# A nanobody against the UPF0235 protein GX630_07605

The surface this nanobody covers on GX630_07605, a UPF0235 protein from Actinomycetota, includes the end of one helix, the loop leaving it, the face of a second helix, and a short stretch of strand and loop alongside. The sequence shown may be just one domain of the protein.

Target sequence: MASRKTRRATLSGDDQSPGQAEIGPAIRVGTDALLVGVRVSPSARRTVLRGLYGDRLKVAVSAPPEDNRANQALTEVLAGWLGLRREDVRIEAGHASRDKVVAFAGISEAQLRSKLARLLEADRR

Starting nanobody: QVQLQESGGGLVQPGGSLRLSCAASGDFSGVVNMGWYRQSPGKQRELVATIFDDGSTNHVYSVKGRFTISRENAKNAWYLQMNSLKPEDTGVYYCHANDLRGAVSWGQGTQVTVSS

In silico complex, binder last:
């Protein structure tokens, strides 16, 4: 019986170096897209990936907290980092909230998990 | 900062092939992917293909099976092999690089014209 994998990249008490452990947010398979929770910090000095907030990505955007501007900045930077078309990244839920669900199309779950893990590892430097 | 220069564009008949090259220089620390965009007449610039530092690639549907992105491991260069070219592939092709901090570097563009 195949069951949904419930474990994220391991952060348990293992003494492995950060470069050997996969880390990442939870990825849920939706109807036509992959879904990832994102915690957004608006009005930052620059747009930057800030790591994880629980099982969500934490992303700072320089755009103001108004829903449309911060949302556009978020989807644009995620598309760029992941090499996706602008239309392949959309806010699925939480348009007016700092806690958002972002939908990703045009990418497999394995590719998305791997690319997010690599982005998070590069950011820790 | 990364500086990018494209080459390899030109005029080709439908069904023909071209190979685009992107030569890159500067500081590559923080670059997470690189690739190609194109701008067809009357349209916005659109993604064509991306290659990542782990060698994985992504090609948009309209070019799958015809175009292949690649990179040289020992050089800061990547390529777009374009086979079975169609008139709709006509446009200015730009190489690009994406940085972890959200910066995007663009080349100046190279013209590809597919015409009888």
């Amino acid at each position: 019986m195949a069951s949904r994998k419930t474990r994220r990249a391991t952060l348990s008490g293992d003494d492995q170096s950060p470069g050997q452990a996969e880390i990442g947010p939870a990825i849920r398979v939706g109807t036509d897209a992959l879904l990832v929770g994102v915690r957004v910090s608006p009005s930052a000095r620059r747009t930057v990936l800030r790591g994880l907030y629980g099982d969500r990505l934490k992303v700072a955007v320089s755009a103001p907290p108004e829903d449309n501007r911060a949302n556009q900045a978020l989807t644009e930077v995620l598309a760029g980092w992941l090499g996706l078309r602008r239309e392949d990244v959309r806010i699925e839920a939480g348009h007016a909230s700092r806690d958002k669900v972002v939908a990703f199309a045009g990418i497999s779950e394995a590719q998305l998990r791997s690319k997010l893990a690599r982005l998070l590892e590069a950011d820790r430097r | 900062q990364v500086q990018l220069q494209e080459s390899g564009g030109g005029l080709v008949q439908p069904g023909g092939s071209l190979r685009l090259s992107c030569a890159a220089s500067g500081d590559f620390s923080g670059v997470v992917n690189m690739g190609w965009y194109r701008q067809s007449p009357g349209k916005q610039r659109e993604l064509v293909a991306t290659i990542f530092d782990d060698g994985s690639t992504n090609h948009v549907y309209s070019v799958k099976g015809r175009f292949t992105i690649s990179r040289e491991n020992a050089k800061n260069a990547w390529y777009l092999q374009m086979n079975s070219l169609k008139p709709e592939d006509t446009g200015v092709y730009y190489c690009h690089a994406n940085d972890l901090r959200g910066a995007v570097s663009w080349g100046q563009g190279t013209q590809v014209t597919v015409s009888s």

All structures and binding effects here are model predictions, so experiments might show something different. Residues are numbered sequentially along each chain, not by an antibody scheme.

On the target, Gly80, Trp81 and Leu82 close the first helix, and Gly83 to Arg86 follow in the loop. The second helix presents Lys115, Arg118, Leu119, Ala122 and Asp123, while Arg46 to Leu49 form the neighbouring stretch. In each round, a script mutates the reference, meaning the best design so far.

## CDR2 and the neighbouring loops

Round 1 tries F52Q+D54Y+G102W, and the complex is predicted to be far looser than with the reference. Beforehand, binder Phe52 rests against target Leu82 and Lys115, Asp54 lies along target Arg118, and Gly102 only grazes target Val77 and Trp81. The variant cannot be placed reliably, so its contacts are unknown. Losing an aromatic ring, removing a charge or crowding the glycine site could each be responsible.

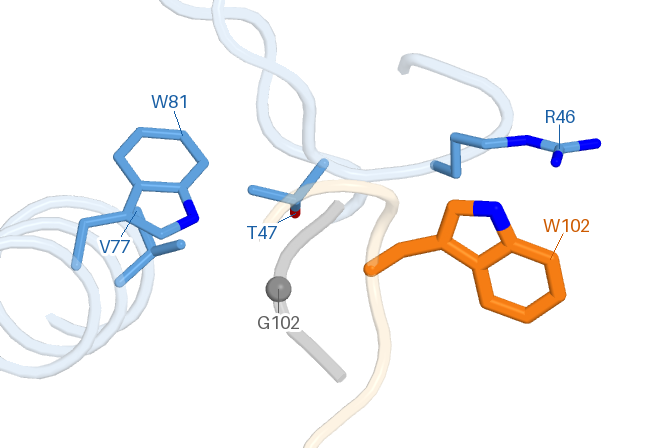
G102W, with the variant laid onto the earlier design's pose, shows the old residue in gray, the new side chain in orange, and target Arg46, Thr47, Val77 and Trp81 in blue. Throughout, dashed lines are the polar contacts of just the one model drawn; the discussion ignores those that don't recur across predictions.

In round 2, the binder with G55D is predicted to outbind the reference. Neither glycine nor aspartate at this CDR2 position keeps a steady hold on the target, so the contacts do not explain the gain. Extra negative charge may suit a loop facing target Lys115 and Arg118, but that is conjecture. G55D is carried forward.

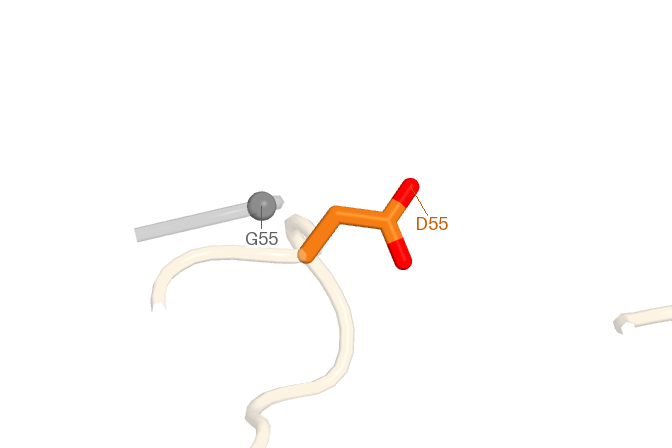
G55D is shown with no target residue near enough to draw.

Round 3 places T50N+F52T+G102L in the reference, and computed binding shifts sharply for the worse. Binder Thr50 normally sits against target Gly83, Phe52 covers target Leu82 and Lys115, and Gly102 skims target Thr47, Val77 and Trp81. No dependable arrangement emerges for the variant. Threonine is probably too small to replace the ring, though the other mutations may contribute.

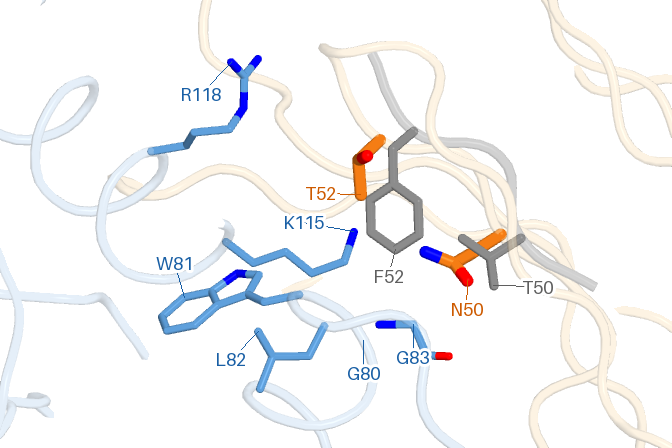
T50N+F52T is shown beside target Gly80, Trp81, Leu82, Gly83, Lys115 and Arg118.

## Around the helix end

Round 4 introduces N33D, and the modelled complex is much looser. In CDR1, Asn33 hydrogen-bonds to the backbone of target Gly80 and Trp81, whereas the aspartate variant has no trustworthy pose. The end of a helix typically exposes carbonyl oxygens, which welcome an amide donor. Aspartate has nearly the same shape but offers a negative charge in place of that donor, a likely reason for the loss.

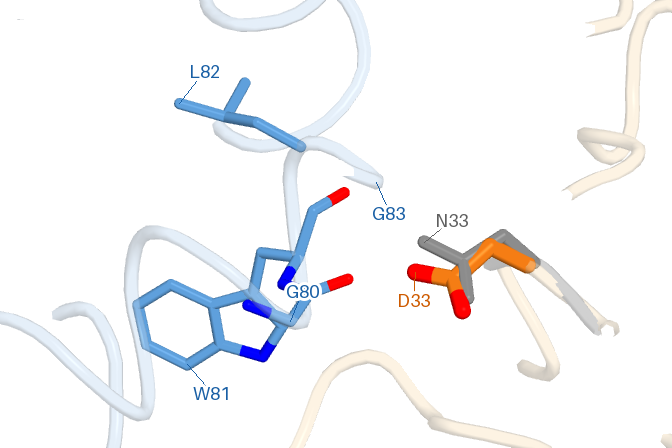
N33D is overlaid on the earlier pose, with target Gly80, Trp81, Leu82 and Gly83.

In round 5, the binder with V32Q+D54H+R101K is expected to underperform the reference by a wide margin. In the reference, Val32 touches target Leu119, Asp54 forms a salt bridge with target Arg118, and Arg101 leans on target Val48. The variant's placement is uncertain. It makes a hydrophobic contact polar, removes an acid and shortens a basic side chain, and these effects cannot be separated.

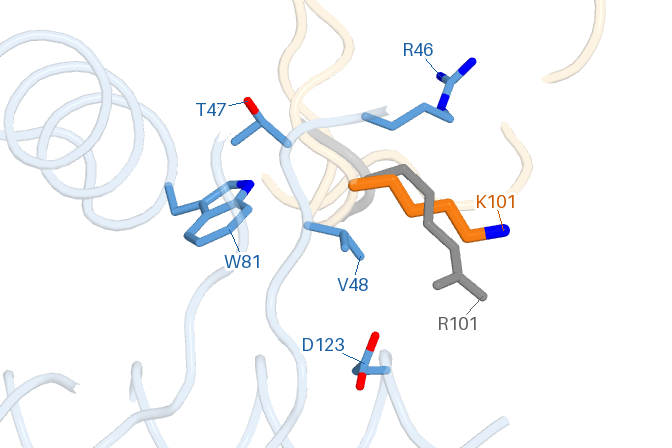
R101K is overlaid on the earlier pose, with target Arg46, Thr47, Val48, Trp81 and Asp123.

Round 6 puts F52N alone into the reference, and predicted binding drops steeply. The binder gives up the ring that meets target Leu82 and Lys115, and no reliable complex results. A small polar amide presumably cannot cover the leucine and the aliphatic stem of the lysine. Losing Phe52 could therefore be enough to account for rounds 1 and 3.

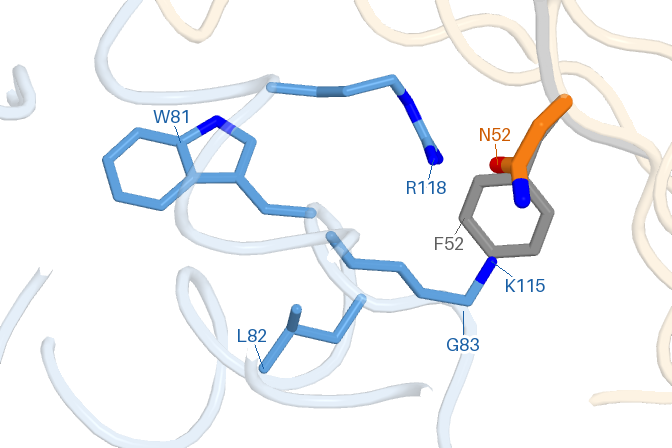
F52N is overlaid on the earlier pose, with target Trp81, Leu82, Gly83, Lys115 and Arg118.

Round 7 brings N98H+D99T to CDR3, and the complex is predicted to be tighter. His98 stays against target Gly80 but lacks the hydrogen bond that Asn98 makes to its backbone. Thr99, like the aspartate, bonds to target Trp81 through its own main chain. Elsewhere, binder Leu100 gains contact with Trp81, and binder Ser56 loses its hydrogen bond to target Lys115. Better packing around the tryptophan may outweigh the lost bonds, though neither mutation can be credited alone. Both join the reference.

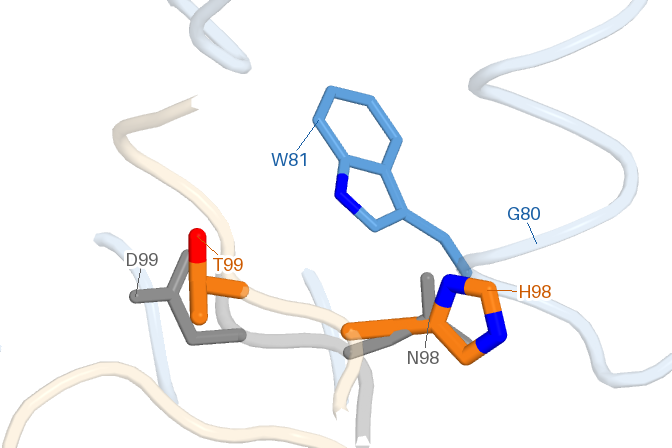
N98H+D99T is shown with target Gly80 and Trp81.

In round 8, the binder with N58Q falls far short of the reference in computed binding. Asn58 in CDR2 hydrogen-bonds to the backbone of target Gly83, while the glutamine variant cannot be positioned with confidence. The amide survives but sits one methylene farther out, which suggests that this site depends on exact reach.

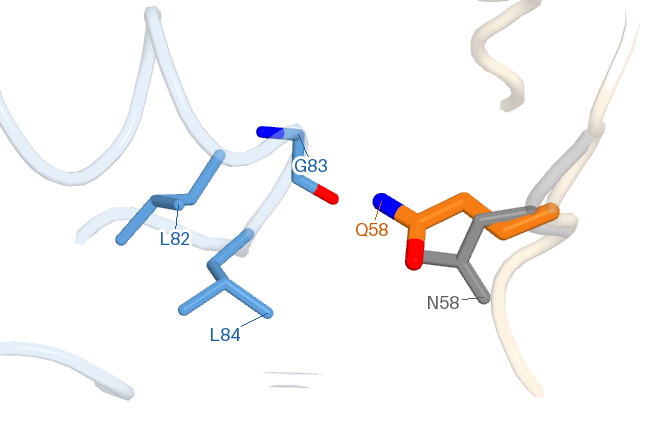
N58Q is overlaid on the earlier pose, with target Leu82, Gly83 and Leu84.

Round 9 places H98L in the reference and shifts modelled binding very unfavorably. Binder His98 lies against target Gly80, and with leucine the pose is unresolved. Since asparagine and histidine are both accommodated, I suspect that the exposed backbone here prefers a flat, polar neighbour to a branched hydrocarbon.

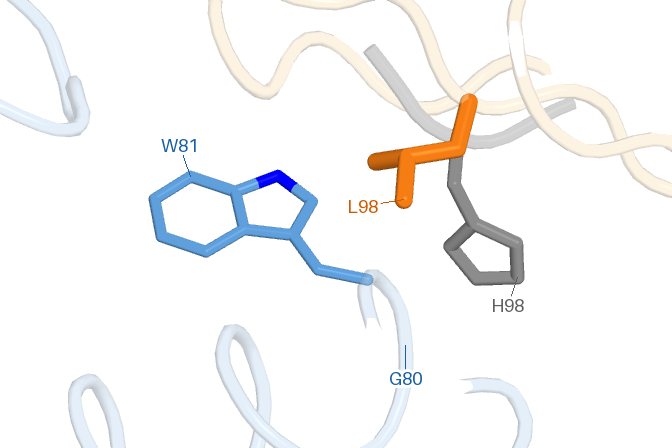
H98L is overlaid on the earlier pose, with target Gly80 and Trp81.

## CDR1 and CDR3

Round 10 tries F28I, and the complex is predicted to be about as tight as the reference's. Neither side chain at this CDR1 position engages the target consistently. A hydrogen bond from the backbone of binder Arg101 to target Arg46 disappears, apparently at little cost. The mutation is not kept.

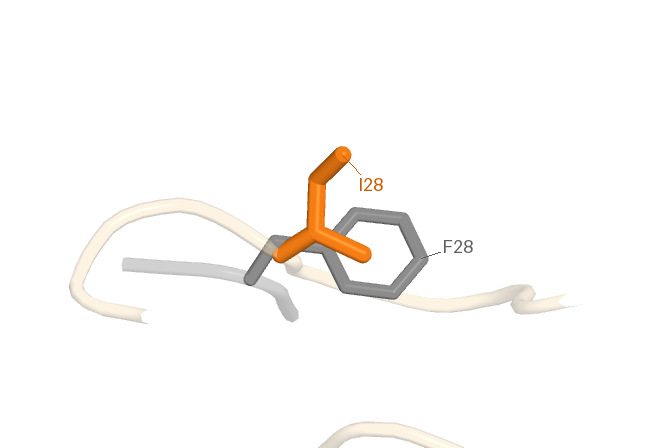
F28I is shown with no target residue close enough to appear.

In round 11, the binder with V32L+D54N+L100F is predicted to underperform the reference badly. Binder Val32 fits against target Trp81 and Leu119, Asp54 pairs with target Arg118, and Leu100 nestles among target Leu49, Trp81, Ala122 and Asp123. The variant yields no credible pose. Enlarging two side chains near the same tryptophan may overcrowd it, but the lost charge is also a plausible cause.

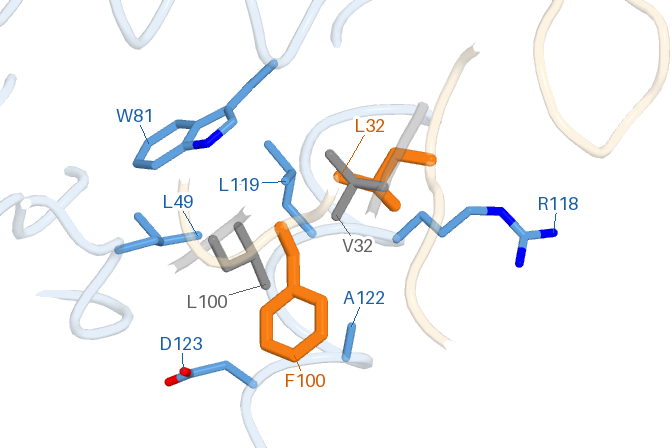
V32L+L100F is shown with target Leu49, Trp81, Arg118, Leu119, Ala122 and Asp123.

Round 12 adds V31I+G102P+V104P to the reference, and computed binding shifts favorably. Where binder Gly102 merely brushes target Thr47, Pro102 settles against both Thr47 and Trp81, although binder Leu100 loses its own contact with that tryptophan. Binder positions 31 and 104 make no lasting target contact before or after. Proline supplies a compact nonpolar surface and may stiffen CDR3, but no mutation is tested alone. All three are carried forward.

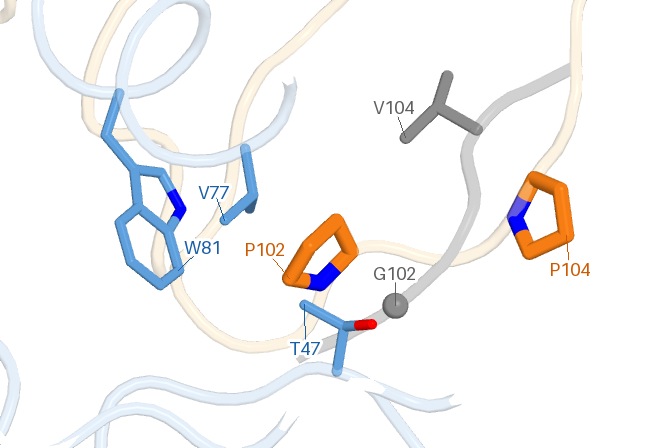
G102P+V104P is shown with target Thr47, Val77 and Trp81.

## Along the second helix

Round 13 tries D53R+N58K+T99P, and the predicted complex is far looser. In the reference, Asp53 forms a salt bridge with target Arg118, Asn58 bonds to the backbone of target Gly83, and the main chain of Thr99 bonds to target Trp81. The new contacts cannot be read reliably, but each mutation is suspect. Arginine would face a like charge, lysine lacks the short amide, and proline restricts the backbone and removes its NH.

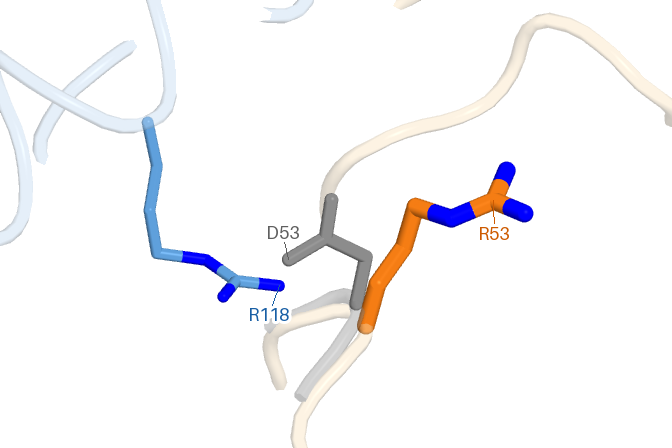
D53R is overlaid on the earlier pose, with target Arg118.

In round 14, the binder with F52Y+S56L trails the reference by a long way in modelled binding. Tyr52 hydrogen-bonds to the backbone of target Leu82, replacing the phenylalanine's packing against Leu82 and Lys115. Leu56 lies against target Arg118, whereas the serine hardly reaches Lys115. Binder Asp53 loses its salt bridge to Arg118, and binder Pro102 loses touch with target Thr47. The hydroxyl may displace the binder, or the leucine may disturb the arginine, so the new contacts seem to cost more than they return.

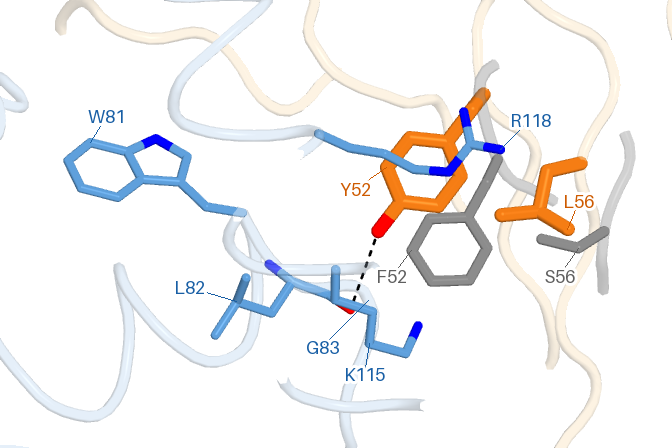
F52Y+S56L is shown with target Trp81, Leu82, Gly83, Lys115 and Arg118.

Round 15 places D53E+L100I in the reference and leaves predicted binding about where it was. Glu53 preserves the salt bridge to target Arg118. Ile100 retains the leucine's contacts with target Leu49, Ala122 and Asp123 and adds Leu119. Keeping the charge at one site and the hydrophobic bulk at the other appears sufficient, but brings no clear gain, and the pair is not adopted.

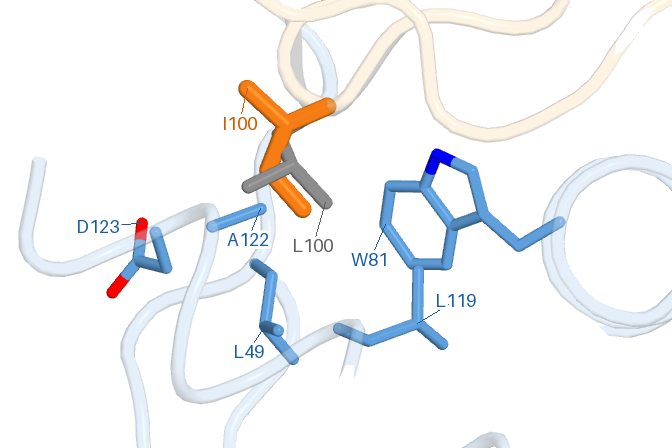
L100I is shown with target Leu49, Trp81, Leu119, Ala122 and Asp123.

## The interface as a whole

The best design is the reference from round 12, carrying V31I+G55D+N98H+D99T+G102P+V104P. It is predicted to bind far better than the starting nanobody, with a confidently modelled interface.

Final nanobody: QVQLQESGGGLVQPGGSLRLSCAASGDFSGIVNMGWYRQSPGKQRELVATIFDDDSTNHVYSVKGRFTISRENAKNAWYLQMNSLKPEDTGVYYCHAHTLRPAPSWGQGTQVTVSS

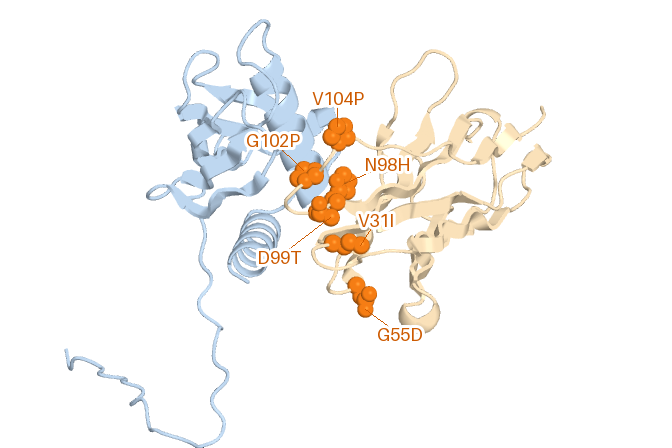
The whole final complex shows the target in pale blue and the binder in pale orange, with side chains that differ from the start as orange spheres.

The predictions favor a binder that meets the target backbone from Gly80 to Gly83 with well-fitted polar side chains: asparagine at binder positions 33 and 58, and histidine or asparagine at 98. Beside them, they favor Phe52 against target Leu82 and Lys115. Single mutations support each of these four positions.

The remaining preferences rest mostly on combined mutations. They point to acids at binder positions 53 and 54 facing target Arg118, Val32 against target Leu119, and leucine or isoleucine at 100 near target Leu49 and Ala122. Target Trp81 appears best served by a backbone hydrogen bond from position 99 and a compact proline at 102. Binder Asp55 helps on its own without steady contact. Framework residues Gln44, Arg45, Leu47 and Val60 cover target Leu84 to Arg86 but remain untested.

The predictions argue against an acid at binder position 33, a longer amide at 58, a small polar residue at 52 and leucine at 98. More tentatively, they discourage positive charge opposite target Arg118, extra bulk around target Trp81, and new contacts gained at the expense of an existing salt bridge.